# Reshaping a minibinder against a Txe/YoeB toxin

The target, a Staphylococcus Txe/YoeB family addiction module toxin, or possibly one domain of it: MSKYSIIIHISVKEDLKKLKQSRLMNEAITIINTLKYDPYEDSQSYTKLLSNKFNYYSRRISYEHRMIYKVNEENKEVLILSLWSYR

The starting design, a 93-residue minibinder: MSKEELLIMPALLAAVPPEDDPEDERMRREAARRVMELAKKYPEEAQKVVRYVLKEAEKELKETKDPKEKRRLEFGIRALNRLLKRVDKEVAQ

In silico complex, binder last:
């Protein structure tokens, strides 16, 4: 059973549809599964953004794509905020 | 999404230190550009957000003992100070 629920910001849902059309979808699913059990796992180029007080994190989907997310420990929720990409 | 939410993420991304990947530098530049784009529309809100992020990073630096984490925070603080100088110019206009 997962420890965290995943919430996807509405602005990200369109970006996820694009990933379903690409080879990157498997990488995104792998990250989401990691986030469900341990959003702090040291894998996938896990990076804390700046300091512990913000609870913003990044994981690499590909060379040019990152998943940016915020963790709410009180509610055990991970909010996916952006599929940051180089355009 | 609130103005604060739109600004916090790119401000934090603009402060990520170079690790070994030239892609990180491009992403930092794009993040700074997004902050400046928003600062042209909401200069005072951008100023408040960058100041807030900078203040929190400075506070954590004082408490941090790990040399690697100190260097990461120091890089981020320098990057945020440079960004804030740009945002201050937008507010002054």
């Amino acid at each position: 059973m997962s420890k965290y629920s995943i919430i996807i910001h509405i602005s990200v849902k369109e970006d996820l549809k694009k990933l379903k059309q690409s080879r990157l979808m498997n990488e995104a699913i792998t990250i989401i599964n990691t986030l469900k059990y341990d959003p702090y796992e040291d894998s996938q180029s896990y990076t804390k953004l700046l300091s512990n007080k913000f609870n913003y994190y990044s994981r690499r989907i590909s060379y040019e794509h990152r998943m940016i997310y915020k963790v709410n420990e009180e509610n055990k929720e991970v909010l996916i905020l952006s599929l940051w990409s180089y355009r | 999404m609130s103005k604060e939410e739109l600004l916090i993420m790119p401000a934090l991304l603009a402060a990520v230190p170079p690790e070994d990947d030239p892609e990180d530098e491009r992403m930092r530049r794009e993040a700074a550009r997004r902050v400046m784009e928003l600062a042209k529309k909401y200069p005072e809100e951008a100023q408040k957000v960058v100041r807030y992020v900078l203040k929190e990073a400075e506070k954590e630096l004082k408490e941090t003992k790990d040399p690697k984490e100190k260097r990461r925070l120091e890089f981020g603080i320098r990057a945020l100070n440079r960004l804030l100088k740009r945002v201050d110019k937008e507010v002054a206009q």

The target site combines hydrophobic and aromatic residues (L49, L50, F54, Y56, I68, W84, Y86), positive charges (K48, K53, R60, R66, K70) and the polar pair S51 and N52. Every structure and binding verdict here is a computed prediction, not a measurement. Each candidate makes replacements in the parent sequence, the best binder so far.

## Candidate 1

Q: Binder A11 and P17 make no steady target contact. Is A11->V with P17->N an upgrade?

A: Yes, a predicted upgrade, and both are kept. Neither new residue gains steady contact, but binder R72 trades a backbone hydrogen bond with target K48 for packing against target L50, so the benefit may be indirect.

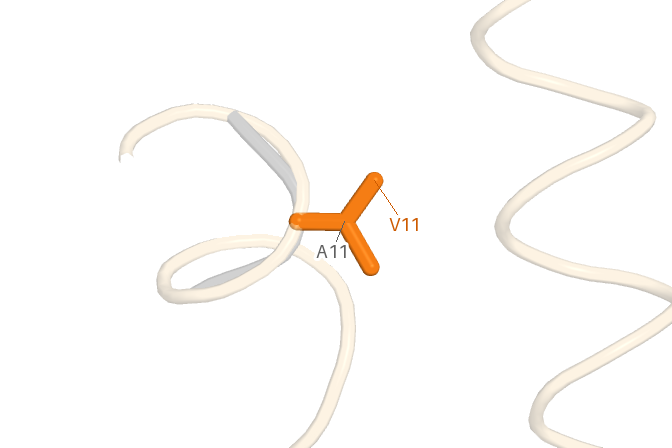
A11->V, with no target residue near enough to draw; close-ups show old side chains gray, new ones orange and target residues blue. Dashes in these pictures mark polar contacts in a single prediction; the discussion ignores those that don't recur across predictions.

## Candidate 2

Q: Binder A15 rests on target L50, and binder E30 on target Y86. Is A15->R with E30->R deleterious to binding?

A: Yes, severely so in the prediction, which finds no reliable pose. Two added arginines may be repelled by this positive site, though neither can be blamed alone.

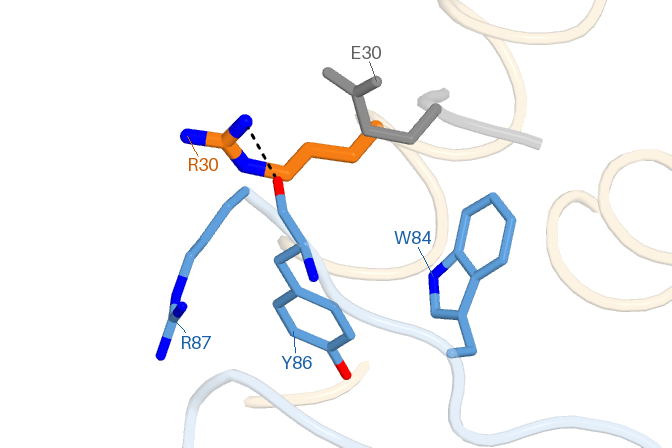
E30->R beside target W84, Y86 and R87.

## Candidate 3

Q: Binder M27 touches target R66 and W84, while binder E60 hydrogen-bonds to target S51 and N52. How does M27->L with E60->L fare against the parent sequence?

A: It is predicted to fare worse. L27 contacts target R66 and Y86, and L60 meets target K53. Losing either the tryptophan packing or the hydrogen bonds could account for this.

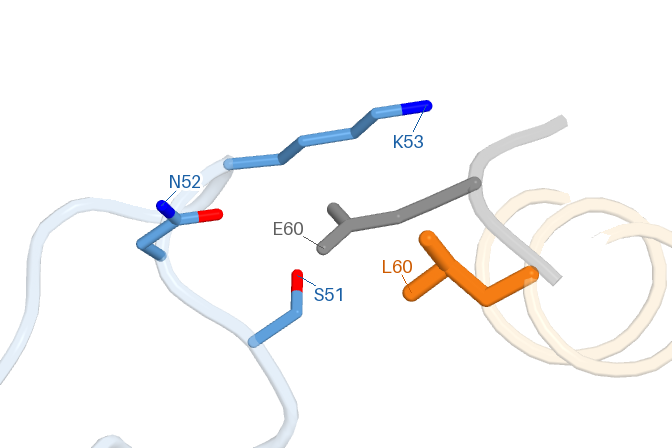
E60->L beside target S51, N52 and K53.

## Candidate 4

Q: Binder E60 bonds to target S51 and N52; binder R72 lies against target L50, near the like-charged K48. Is E60->Q with R72->D an upgrade?

A: No, more of a computed sidegrade. Q60 trades the hydrogen bonds for packing against target K53, and D72 only grazes target L50. Removing the charge repulsion may offset these losses.

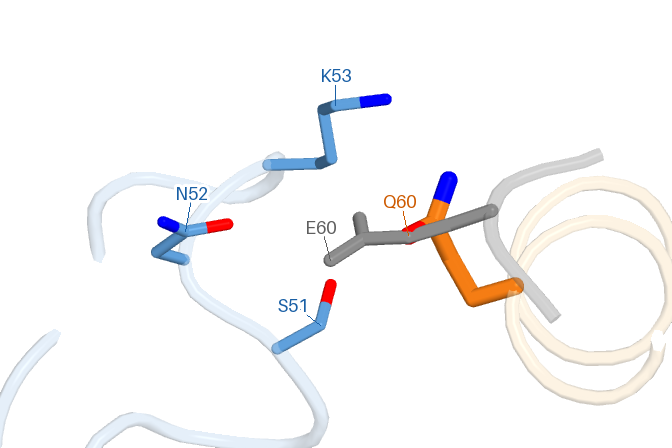
E60->Q beside target S51, N52 and K53.

## Candidate 5

Q: Binder D24 forms salt bridges with target R60 and R66, and binder E60 bonds to target S51 and N52. Is D24->E with E60->R deleterious?

A: Yes, deleterious as modelled. E24 keeps both bridges, but the new arginine merely brushes target S51, making position 60 the likelier cause.

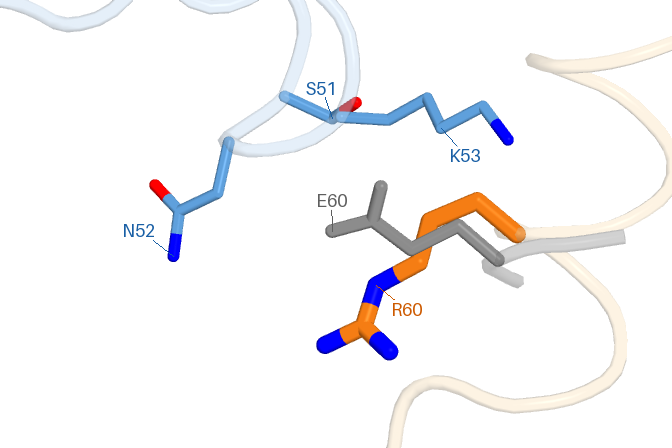
E60->R beside target S51, N52 and K53.

## Candidate 6

Q: Binder R86 has no lasting target contact. How does R86->E fare?

A: About equally, by prediction. The glutamate also stays off the interface, which probably explains why reversing the charge matters little. The parent sequence stands.

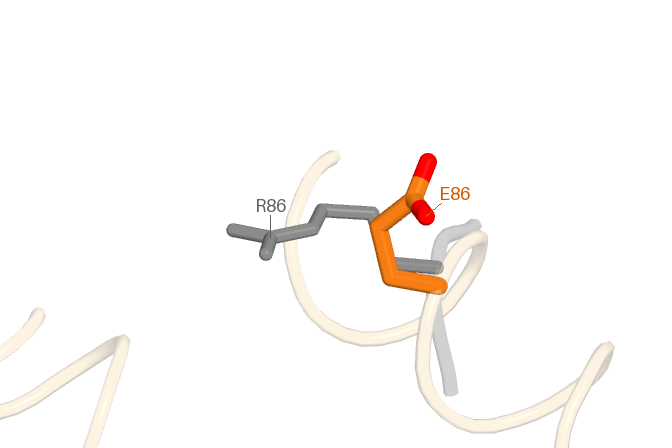
R86->E, with no target residue near enough to draw.

## Candidate 7

Q: Binder A15 sits against target L50, and V16, in the following binder loop, grazes target L49. Is A15->G with V16->L an upgrade?

A: Yes, a computed upgrade, and both carry forward. G15 skims target L50, while L16 lightly reaches target T47, L49 and R66. Binder M27 exchanges target R66 for E64 and H65. A flexible glycine beside a longer side chain may help the binder settle.

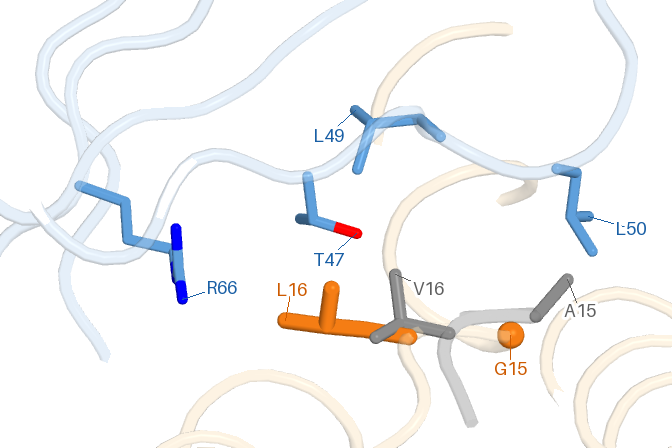
V16->L and A15->G beside target T47, L49, L50 and R66.

## Candidate 8

Q: Binder M27, in helix 2, nestles among target E64, H65, W84 and Y86. Is M27->A deleterious?

A: Yes, predicted binding suffers. Alanine retains only target Y86, apparently being too short to fill the space that methionine occupies.

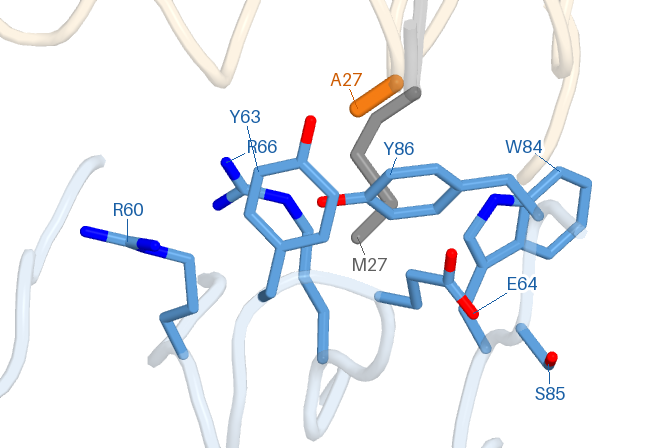
M27->A with target residues including E64, W84 and Y86.

## Candidate 9

Q: Binder D24 pairs with target R60 and R66, and binder A31 touches target W84. How does D24->N with A31->V fare?

A: Far worse in the model, and the pose shifts. Neutral N24 offers just a hydrogen bond to target R66, while V31 contacts target W84 and Y86. Lost salt bridges, added bulk or both may be responsible.

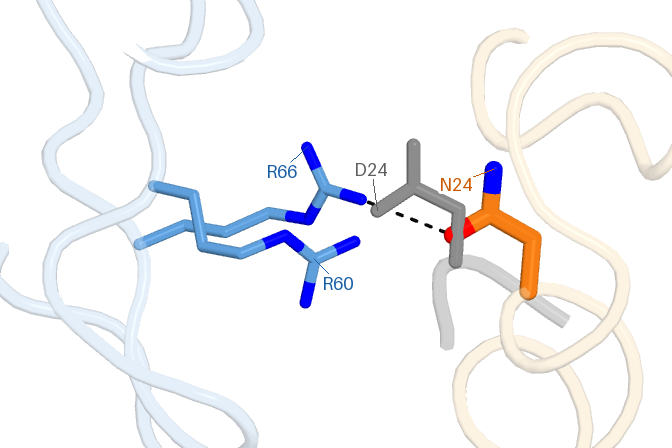
D24->N beside target R60 and R66.

## Candidate 10

Q: Binder K70, in helix 4, has no steady target partner. Is K70->R an upgrade?

A: No, a predicted sidegrade, and it is not kept. Arginine preserves the charge and likewise finds no partner, so presumably little changes.

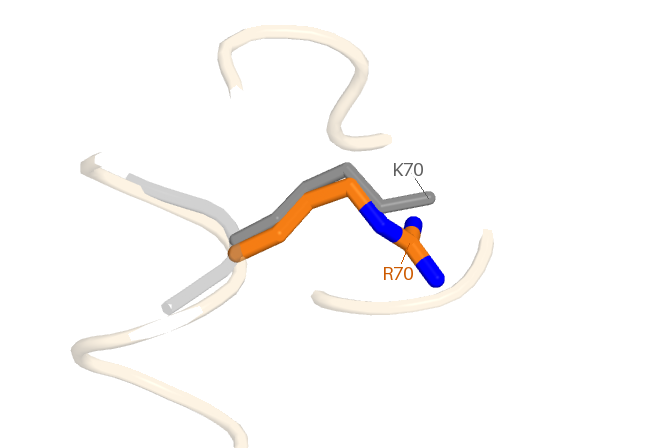
K70->R, with no target residue in drawing range.

## Candidate 11

Q: Binder V53, in helix 3, leans on target F54. Is V53->L deleterious?

A: Yes, it is computed to be deleterious. Leucine still touches target F54, but binder L12 loses its contact with that ring, suggesting that the larger side chain disturbs neighbouring packing.

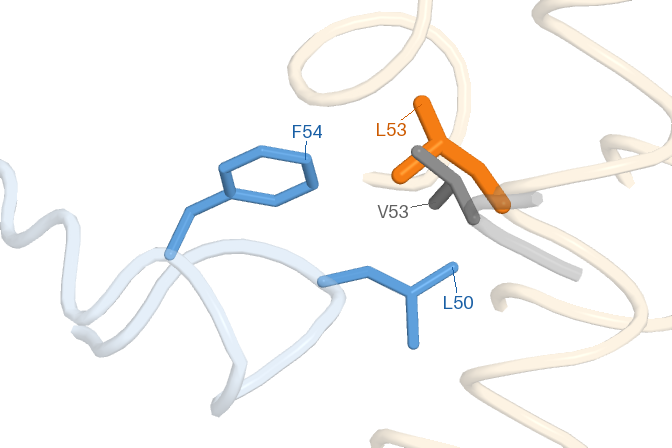
V53->L beside target L50 and F54.

## Candidate 12

Q: Binder L12 contacts target L49, L50, F54 and Y56; binder M27 contacts target E64, H65, W84 and Y86. How does L12->Y with M27->Y fare?

A: It is predicted to fare far worse. Y12 swaps target L49 for S51. Y27 hydrogen-bonds to the target W84 backbone but loses E64 and H65. One or both rings may be too bulky for spaces that suit aliphatic chains.

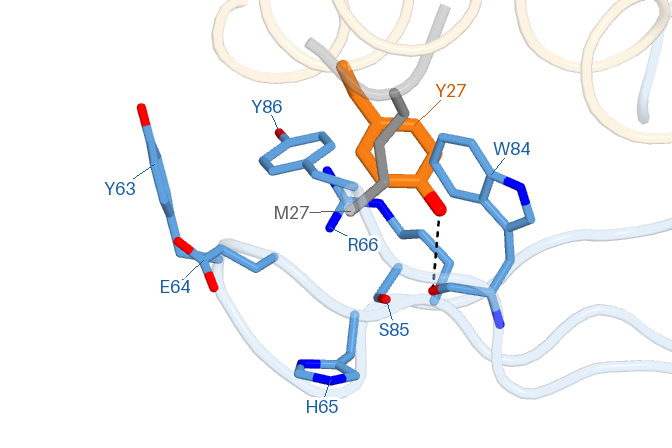
M27->Y with target residues including R66, W84 and Y86.

## Candidate 13

Q: Binder G15 skims target L50, and binder E69 forms a salt bridge with target K48. Is G15->L with E69->Q an upgrade?

A: No, a modelled sidegrade, so neither is kept. L15 packs against target L50, and Q69 bonds to the target K48 backbone. Added packing may balance the lost charge pair.

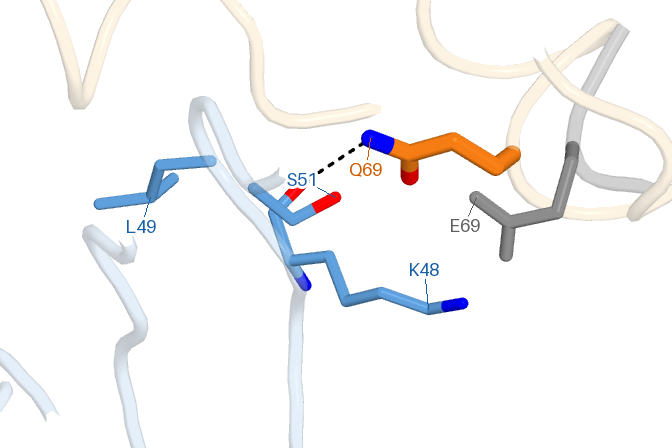
E69->Q beside target K48, L49 and S51.

## Candidate 14

Q: Binder E56, in helix 3, lies along target K53 and F54. Is E56->R deleterious?

A: Yes, strongly deleterious by prediction. Arginine keeps target F54 and bonds to the K53 backbone, while binder M27 loses target E64 and H65. Placing a positive charge beside a lysine plausibly outweighs the new bond.

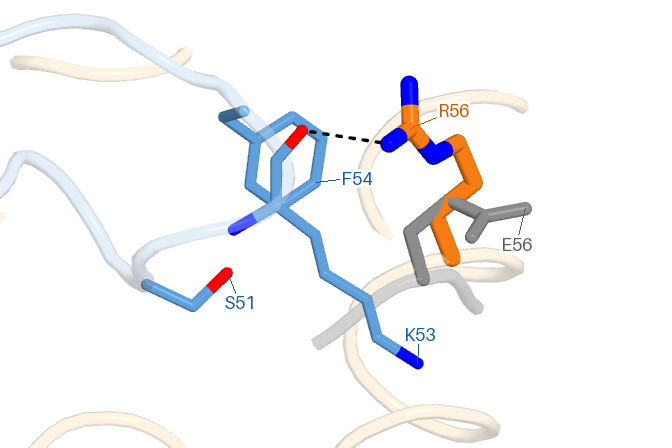
E56->R beside target S51, K53 and F54.

## Candidate 15

Q: Binder M9, in helix 1, touches target Y56, I68, S82 and W84. Could you briefly describe how M9->K fares?

A: It fares worse in the model. Lysine keeps target Y56 and I68 and bonds to the Y86 backbone, but loses S82 and W84. This largely hydrophobic patch probably accommodates a charge poorly.

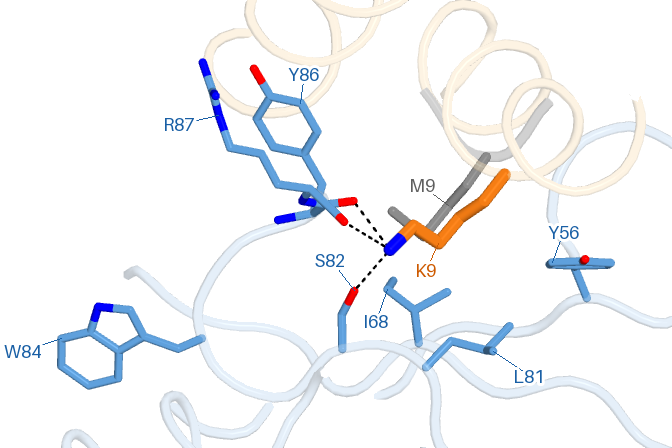
M9->K with target residues including Y56, I68, W84 and Y86.

## Candidate 16

Q: Binder P10, within helix 1, only brushes target W84. Is P10->L an upgrade?

A: Yes, a predicted upgrade, and it joins the parent sequence. L10 makes no steady contact itself, but the helix's contacts rearrange. Binder E4 gains a hydrogen bond to target Y56 and a salt bridge with target K70. Binder V11 now meets target L49, L50, F54 and Y56, while binder M9 disengages. Proline distorts helices, so removing it may let this one sit differently.

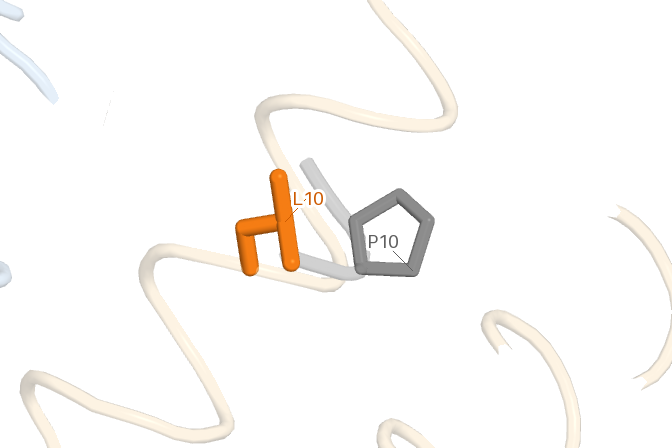
P10->L, with the old binder laid onto the new pose and no target residue near enough to draw.

## Candidate 17

Q: Binder L13 now lacks steady contact, while binder M27 touches target E64, H65, R66, W84 and Y86. Is L13->Y with M27->A deleterious?

A: Yes, deleterious as computed. Y13 finds no steady partner and A27 holds only target Y86, so the lost methionine packing is the likely cause.

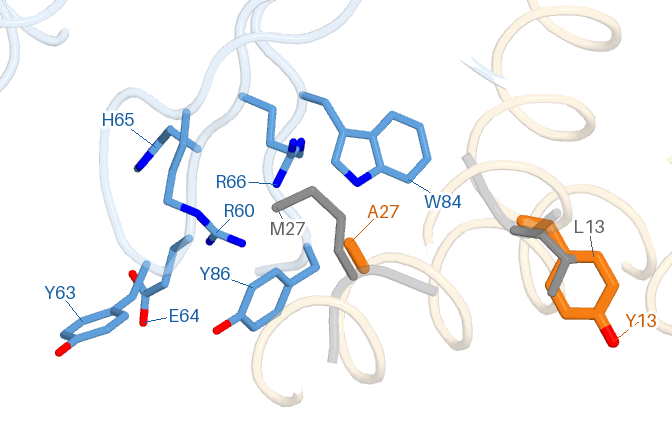
M27->A and L13->Y with target residues including H65, W84 and Y86.

## Candidate 18

Q: With binder M27 making those same contacts, how does M27->A alone fare?

A: It is predicted to fare worse. Alanine again reaches only target Y86, and binder R26 loses its hydrogen bond to that tyrosine. Shortening this side chain is evidently costly without any change at position 13.

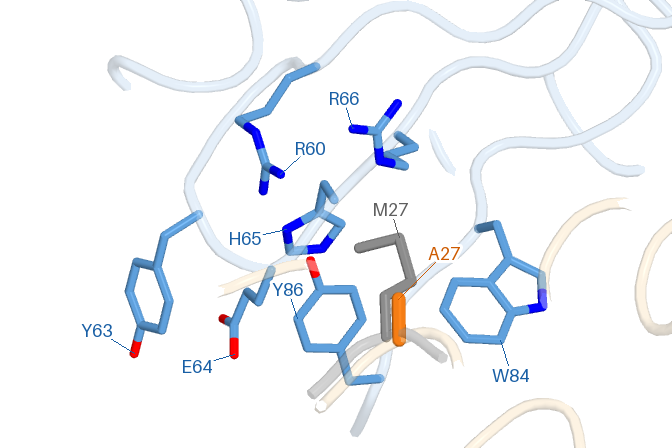
M27->A with target residues including E64, H65, R66, W84 and Y86.

## Candidate 19

Q: Binder R34 lies against target W84 and bonds to the S85 backbone; binder L80 grazes target L50. Is R34->A with L80->H an upgrade?

A: No, a large predicted downgrade. A34 loses steady contact, H80 presses against target L50, and the pose shifts, separating binder E4 from target Y56 and K70. The missing arginine, a polar histidine in hydrophobic surroundings, or both could be responsible.

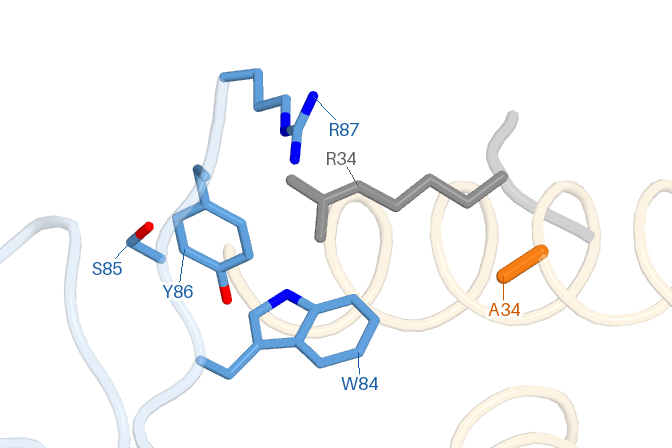
R34->A beside target W84, S85, Y86 and R87.

## What this target wants from a binder

The best design is candidate 16, carrying P10->L, A11->V, A15->G, V16->L and P17->N. It is predicted to be far better than the start, with a confidently modelled interface.

Its sequence: MSKEELLIMLVLLAGLNPEDDPEDERMRREAARRVMELAKKYPEEAQKVVRYVLKEAEKELKETKDPKEKRRLEFGIRALNRLLKRVDKEVAQ

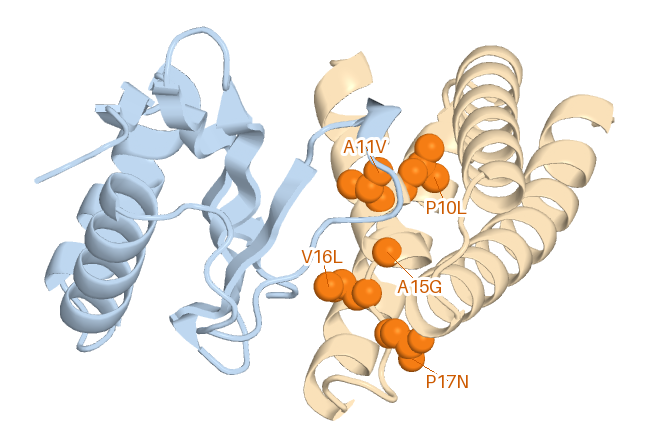
The final complex, with the target pale blue, the binder pale orange and side chains that differ from the start as orange spheres.

The predictions favor aliphatic side chains at binder positions 8, 11, 12 and 16, covering the target's hydrophobic patch around L49 and Y56, with acidic binder E4 reaching target K70. They also prefer leucine to proline at position 10. Every retained replacement lies in helix 1 or the following loop, and the gains often appear indirect.

In helix 2, they favor a long, flexible methionine at 27 and acids at 21 and 24 facing target R60 and R66. Small A31 and long R34 on the binder cover target W84, though positions 24, 31 and 34 are tested only in paired replacements, and 21 is untested. In helix 3, they favor compact V53 against target F54, acidic E56 beside target K53 and, less certainly, hydrogen-bonding E60 at target S51 and N52.

The predictions discourage adding positive charge at the interface, trimming binder M27, enlarging V53 to leucine, or placing tyrosines at 12 and 27 together.